Side-chain replacements in a minibinder against an HTH AsnC-type domain-containing protein

Target, an HTH AsnC-type domain-containing protein or one domain of it: MDSVDKTIVDLLKKNSRIKVKEIAQIVNMSAPAISQRIIKLEESGVIDVFTIKINYNALGMSIHQFIHVKMIQMSHKNYLNFVEKYSKNVINHYRISGDTCYMLETRFNTNEELTDFLRKLNIYANYKVNTVISVLK

Starting binder, 64 residues: EVVIKGAGDEDLDEALALHLSIAEALAEDDDDDDDDDGKYRTVSLWVKNKNGKPHLELFYKKKQ

This is the structural model for those sequences.
């Protein structure tokens, strides 16, 4: 990945709606050349996906937790299937270093939804819950 | 440090409500005009399954 590709990624990271013509002007290249570089960045997997960042507070999903999960069942399959049922509420899901550990980031509309999720989670796992106080980035 | 212990779904509901209340208080401490300087420094809820039943510990720390 050369310096032009790094610049393209940085500009798209700041504003993915930036026009190709604007990128081309910044790096002193043609718009078709920039478009081809973006295609190659997608094909190589450097650009994984174009998606959006959601303001969950604006959707009424202000209940925001990180949950450190330690499995109590030998098979993780049932846990993973359970988490998949909550794909609307699970923002991020990581397997983390440690003995059978996961990290969940979740968003819910109501305390009752969170409580119900946590009650069911305890079938599969022990866990620690921390509420997100603020988002700093 | 305060530790509140409980077992079963009712105690879990109450501990979670308190956890969220304390977390809300922590969020309010970001205000420059808060003369109370916040009542709390941290809150965490631990839940373990013991024989199919939740056993919980709610930890929180008041400011000195």
């Amino acid at each position: 990945m050369d310096s032009v590709d790094k610049t393209i990624v940085d500009l798209l990271k700041k504003n993915s709606r930036i026009k190709v013509k604007e990128i081309a002007q910044i790096v002193n290249m043609s718009a078709p050349a920039i478009s081809q570089r973006i295609i190659k960045l997608e094909e190589s997997g450097v650009i994984d996906v174009f998606t959006i960042k959601i303001n969950y507070n604006a959707l009424g999903m202000s209940i925001h937790q990180f949950i450190h999960v330690k499995m109590i069942q030998m098979s993780h399959k049932n846990y993973l299937n359970f988490v998949e049922k909550y794909s609307k509420n699970v923002i991020n899901h990581y397997r983390i270093s440690g003995d059978t550990c996961y990290m969940l980031e979740t968003r819910f509309n109501t305390n009752e939804e969170l409580t119900d999720f946590l009650r069911k989670l305890n079938i599969y796992a022990n866990y620690k819950v921390n509420t997100v106080i603020s988002v700093l980035k | 440090e305060v530790v509140i212990k409980g077992a079963g779904d009712e105690d879990l509901d109450e501990a979670l409500a308190l956890h969220l209340s304390i977390a809300e208080a922590l969020a309010e401490d970001d205000d420059d005009d808060d003369d109370d300087d916040g009542k709390y420094r941290t809150v965490s809820l631990w839940v373990k399954n013991k024989n199919g039943k939740p056993h919980l510990e709610l930890f929180y720390k008041k400011k000195q």

The site comprised a helical face of the target (N111 to I123), an adjoining strand (N126 to T131) and the nearby I63, Q65, I72 and I133. The binder's first helix lay across this surface, with D9 and D13 forming salt bridges to target R119, and L16 and L20 resting against target L114. The binder's second strand, from V43 to N49, paired with the target strand through backbone hydrogen bonds.

All structures and effects on binding were computed, and none was tested experimentally. Each variant was made from the running best, initially the starting binder, and every replacement refers to a binder residue.

1. With H19D, N49R and K53W in place, predicted binding fell sharply. D19 kept the hydrogen bond to target T131 but lost histidine's contact with N130. R49 no longer hydrogen-bonded to the backbone of target N122, and W53 made no stable contact. Either loss could have contributed.

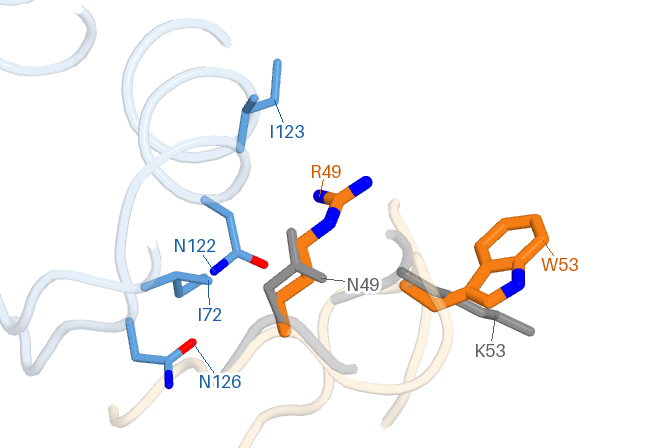
N49R and K53W near target I72, N122 and N126, with old side chains in gray, new ones in orange and target residues in blue. In every panel, a dashed line is a polar contact in that particular model; the text follows the consensus of the predictions, so the two can differ.

2. In this binder, L12V, L16F and A23R greatly reduced predicted binding. The complex could not be modeled reliably. L16 had rested against target L114, T115 and L118, and A23 against T131, so larger residues may have crowded the helix, although no replacement could be singled out.

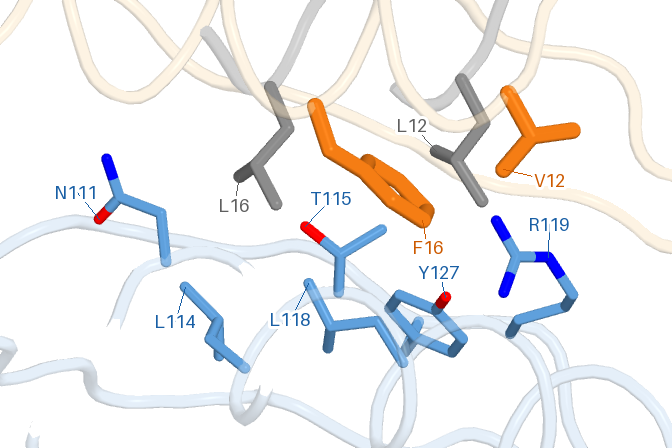
L16F and L12V near target L114, T115, L118 and R119.

3. The A23M, S44F and K48T variant was predicted to associate far less readily than the running best. M23 reached target I133 as well as T131, but binder L16, H19 and L26 lost contacts, suggesting a displaced helix. F44 lay against target K128 and gave up serine's hydrogen bond to N130, while T48 still touched N126.

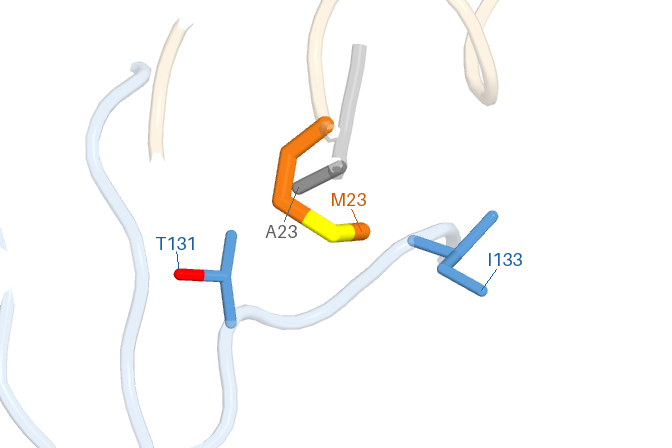
A23M beside target T131 and I133.

4. With L12F, D13N, A23R and N49H in place, computed binding dropped steeply. No dependable binding mode emerged. Neutral N13 could not form the salt bridge to target R119, and position 23 again carried a long side chain, but the contributions were inseparable.

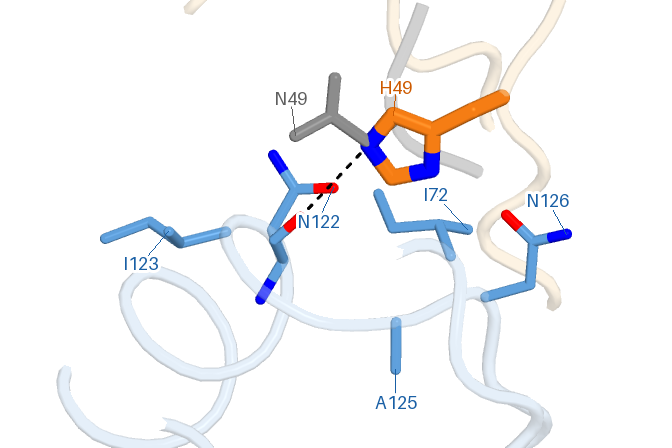
N49H near target I72, N122 and N126.

5. A23L alone greatly weakened predicted binding. The binder's placement became uncertain. Alanine's methyl group had sat against target T131, and the result suggested too little room there for branched leucine. The more flexible methionine had been accommodated earlier, though with contacts lost along the helix.

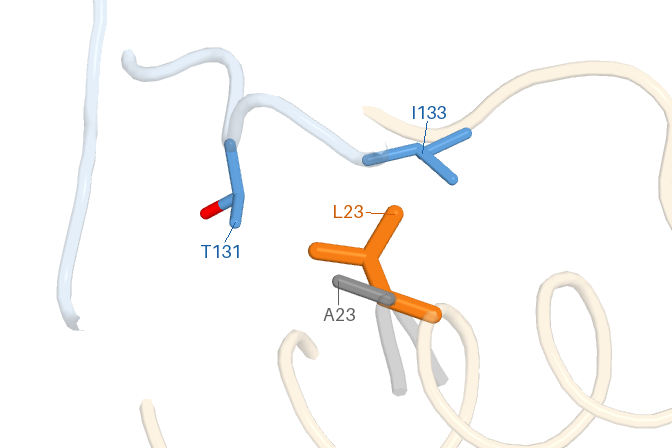
A23L beside target T131 and I133.

6. The L45E, N49Q and K53R variant was expected to associate much less readily than the running best. It yielded no trustworthy complex. L45 had paired with target V129 through its backbone, and a charged side chain might have been poorly tolerated beside that valine, although the other replacements could also have mattered.

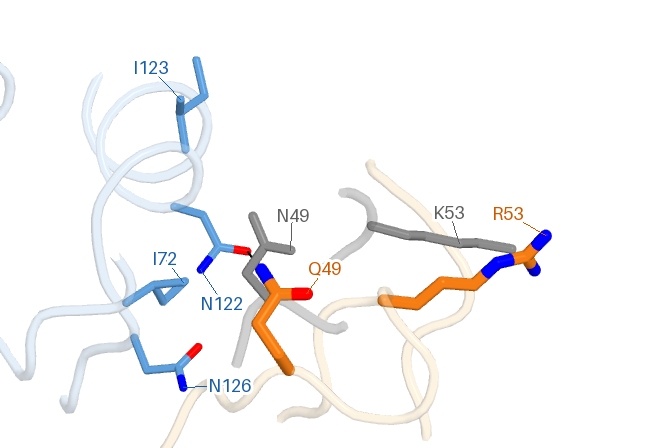
N49Q and K53R near target I72, N122 and N126.

7. With D9Q, L26V, S44T and N49Q in place, modeled binding fell markedly. The salt bridges from binder positions 9 and 13 to target R119 disappeared, a plausible cause. Elsewhere, V26 still touched target I133, T44 kept the hydrogen bond to N130 while reaching K128, and Q49 preserved asparagine's hydrogen bonds.

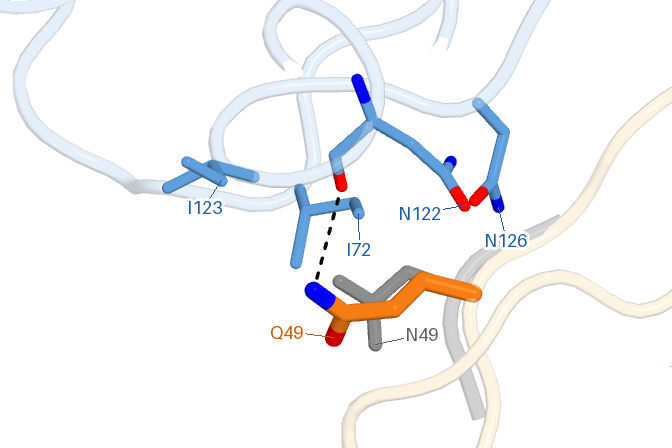
N49Q near target I72, N122 and N126.

8. In this binder, D13Y, S44L, L45Q and V47R substantially reduced predicted binding. No reliable arrangement was found. The replacements removed the charge facing target R119, the hydroxyl bonded to N130 and the valine lying against Y127, so helix and strand were altered at once.

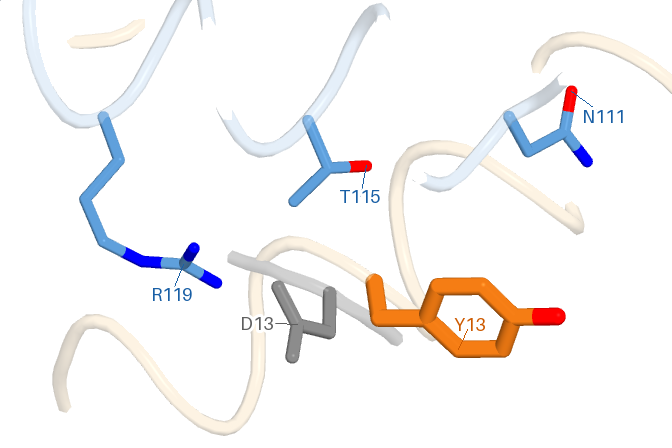
D13Y near target N111, T115 and R119.

9. The L12Y, S44Y and K48H variant was predicted to associate far less readily than the running best. Y12 improved on leucine's marginal contact, meeting target L118 and R119 and hydrogen-bonding to Y127. However, target N130 lost its hydrogen bonds to binder positions 43 and 44, and H48 only grazed N126. Loosened strand pairing may have outweighed the new contacts.

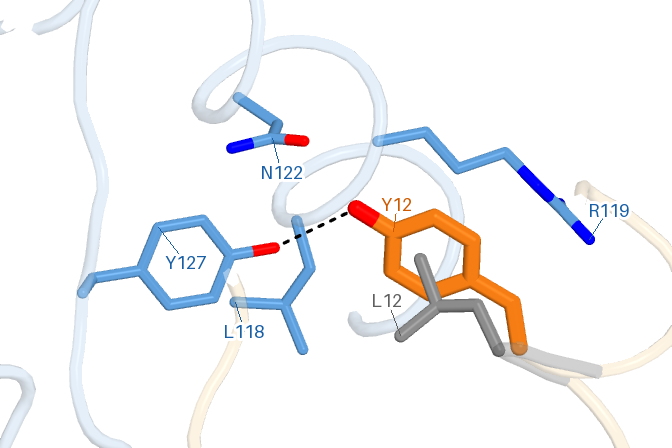
L12Y among target L118, R119, N122 and Y127.

10. With W46F in place, predicted binding stayed about level. Phenylalanine lay against target K128 as tryptophan had, suggesting that the smaller ring sufficed to cover the lysine's aliphatic stem. The running best was unchanged.

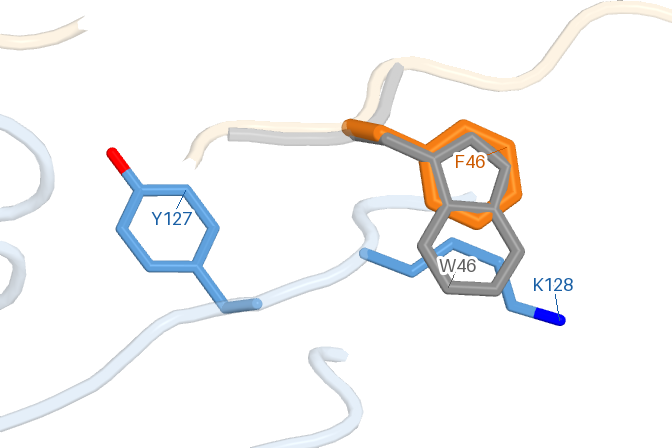
W46F beside target Y127 and K128.

11. In this binder, L20F, A23L, A27L and K53R greatly reduced computed binding. The complex was again unresolved. The helix had gained bulk facing target L114, T131 and I133, but A23L had been similarly damaging alone, so little could be inferred about the others.

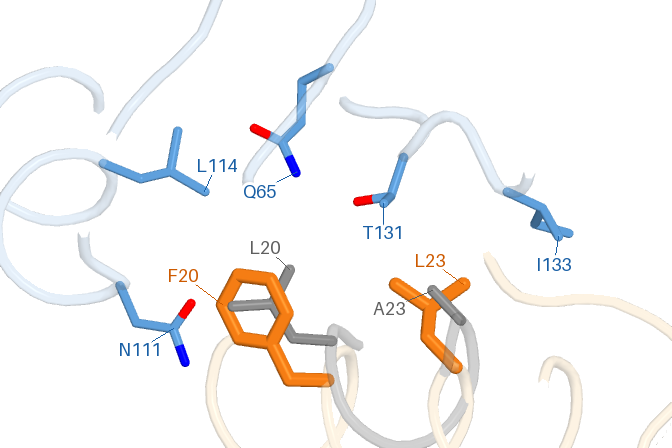
L20F and A23L near target Q65, N111, L114, T131 and I133.

12. The L20E variant was predicted to associate much less readily than the running best. Glutamate hydrogen-bonded to target Q65 and T131 but abandoned leucine's contacts with N111 and L114. The new bonds probably could not repay the lost hydrophobic contact and the cost of removing water from a carboxylate.

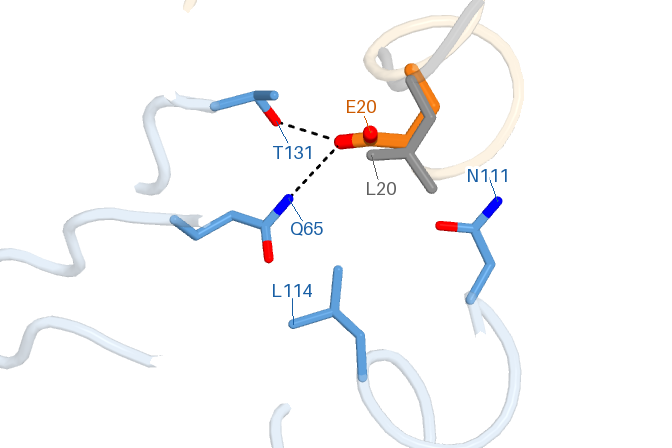
L20E among target Q65, N111, L114 and T131.

13. With L26I, D29A, D31E and W46F in place, predicted binding rose. I26 and F46 kept their predecessors' contacts with target I133 and K128, respectively, while positions 29 and 31 had no stable contact before or after. The contacts therefore did not explain the gain, and W46F alone had been neutral. This variant became the running best.

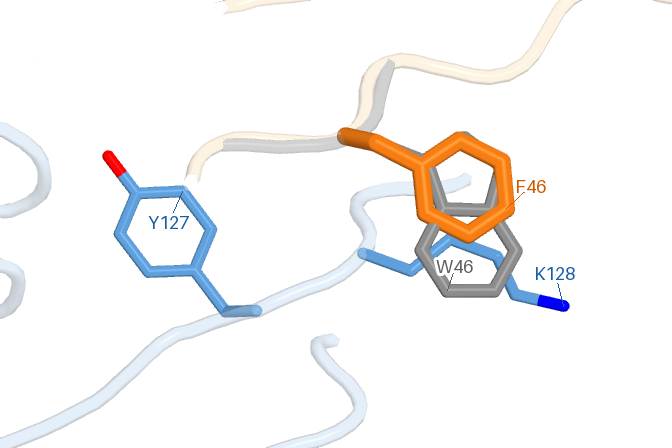
W46F beside target Y127 and K128.

14. In this binder, D13R, T42Y and S44T boosted predicted binding. Position 13 exchanged its salt bridge to target R119 for one to E112 and also touched T115. T44 retained the hydrogen bond to N130 and added contact with K128, plausibly helped by a β-branched side chain suited to strands. Y42 made no stable contact, but binder L12 and L45 settled against target R119 and V129, respectively. The gain could not be apportioned, and all three replacements were carried forward.

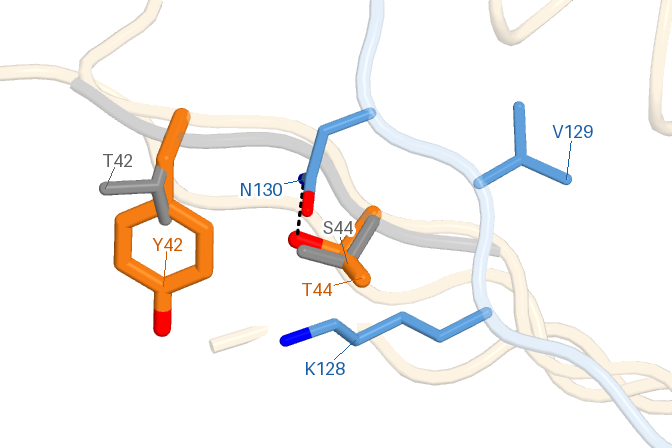
S44T and T42Y near target K128, V129 and N130.

15. The R13Y, L45F and V47Y variant was expected to associate far less readily than the running best. Its placement could not be established. The salt bridge to target E112 was no longer possible, and aromatic rings may have been too bulky where leucine and valine had met target V129 and Y127.

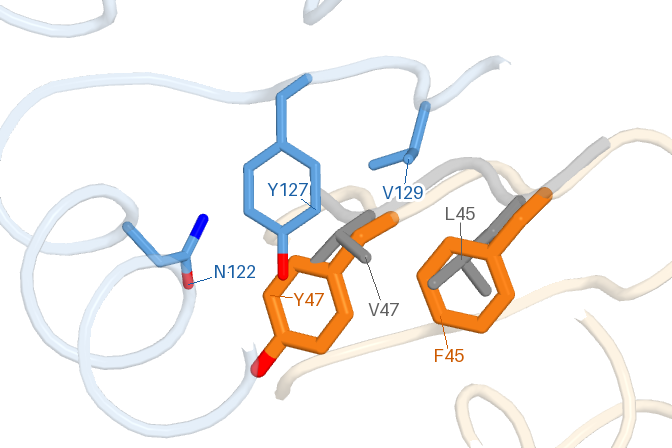
V47Y and L45F near target N122, Y127 and V129.

16. With R41A in place, modeled binding was essentially unchanged. Neither side chain engaged the target consistently, as expected of a position outside the interface. The replacement was not retained.

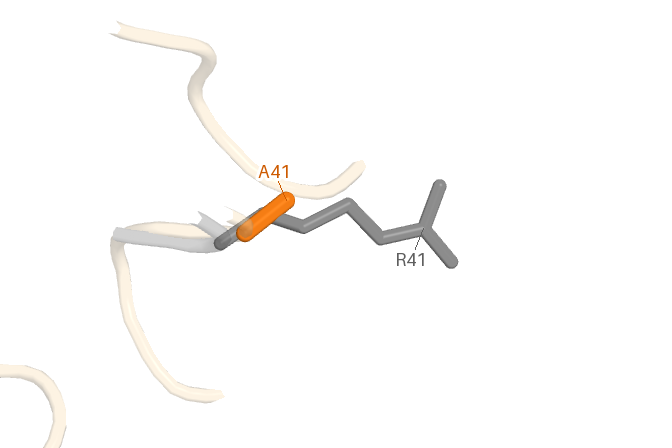
R41A, with no target residue close enough to be drawn.

17. In this binder, L16V strengthened predicted binding. Valine kept the contact with target L114 but relinquished T115 and L118, while binder L20 newly reached target I63. The shorter side chain may have let the helix seat more favorably. This variant became the running best.

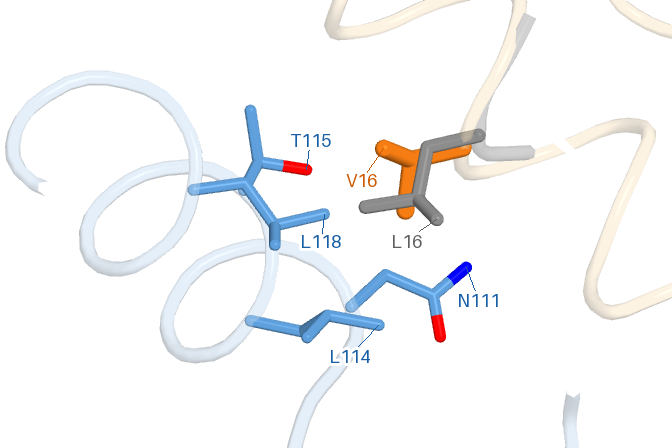
L16V near target N111, L114, T115 and L118.

18. The R13F, K48N, N49V and P54G variant was predicted to associate less readily than the running best. F13 and N48 maintained contact with target T115 and N126, respectively, and G54 remained peripheral. V49 touched target I72 and N122 but could not hydrogen-bond through its side chain to the N122 backbone, one possible reason for the decline.

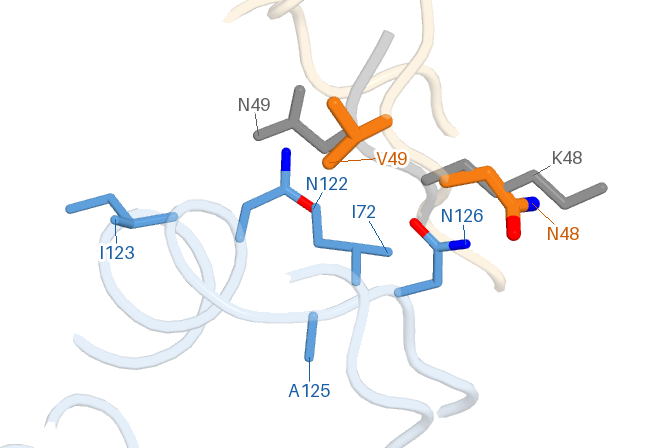
N49V and K48N near target I72, N122 and N126.

19. With N49Y in place, predicted binding fell. Tyrosine lay against target I72 and N122 and kept the backbone hydrogen bond to N126, but lost the bond to the N122 backbone. This isolated replacement suggested that asparagine's polar contact was worth more than added aromatic surface.

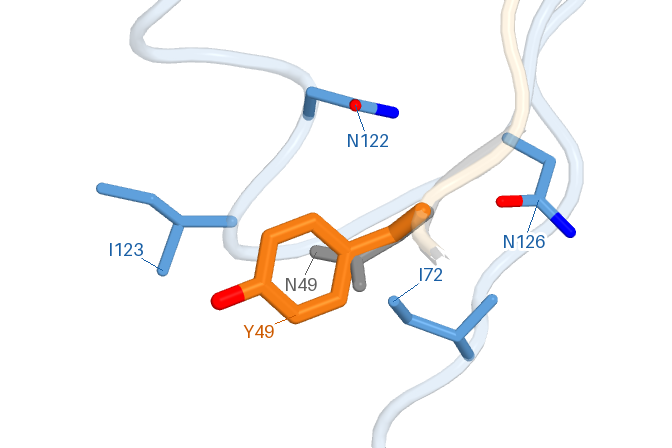
N49Y near target I72, N122 and N126.

The best design overall was variant 17, which carried D13R, L16V, L26I, D29A, D31E, T42Y, S44T and W46F. It was predicted to bind far better than the starting binder, and its interface was modeled with confidence.

Final binder: EVVIKGAGDEDLREAVALHLSIAEAIAEADEDDDDDDGKYRYVTLFVKNKNGKPHLELFYKKKQ

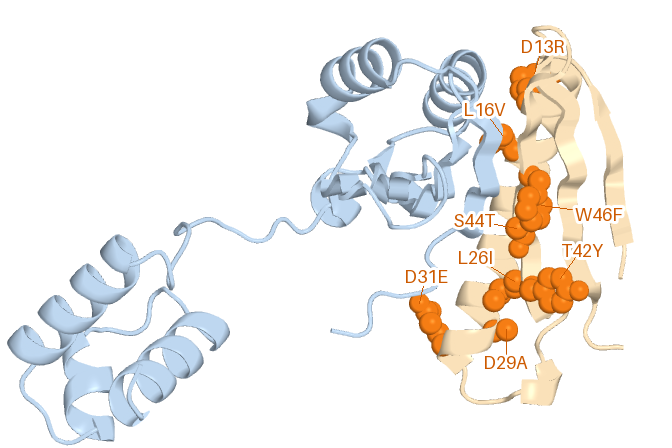
The final complex, with the target in pale blue, the binder in pale orange and side chains that differ from the start as orange spheres.

On the binder's strand, the predictions favored uninterrupted backbone pairing with target N126 to N130. The preferred side chains were a small hydroxyl-bearing residue at 44 for target N130, either tested aromatic ring at 46 for K128, and asparagine at 49 for the N122 backbone. Leucine at 45 and valine at 47 met target V129 and Y127, and were only ever replaced in combination.

On the binder's helix, the predictions favored compact nonpolar residues: valine at 16 against target L114, leucine at 20 against I63, N111 and L114, alanine at 23 against T131, and isoleucine or leucine at 26 against I133. Binder H19 supplied a hydrogen bond to target T131. D9, L12 and R13 touched target R119 or T115, but no salt bridge persisted in the final model, so charge pairing appeared less essential. The predictions argued most clearly against bulk at 23, a carboxylate at 20 and an aromatic ring at 49, and more tentatively against large side chains at 44, 45 and 47.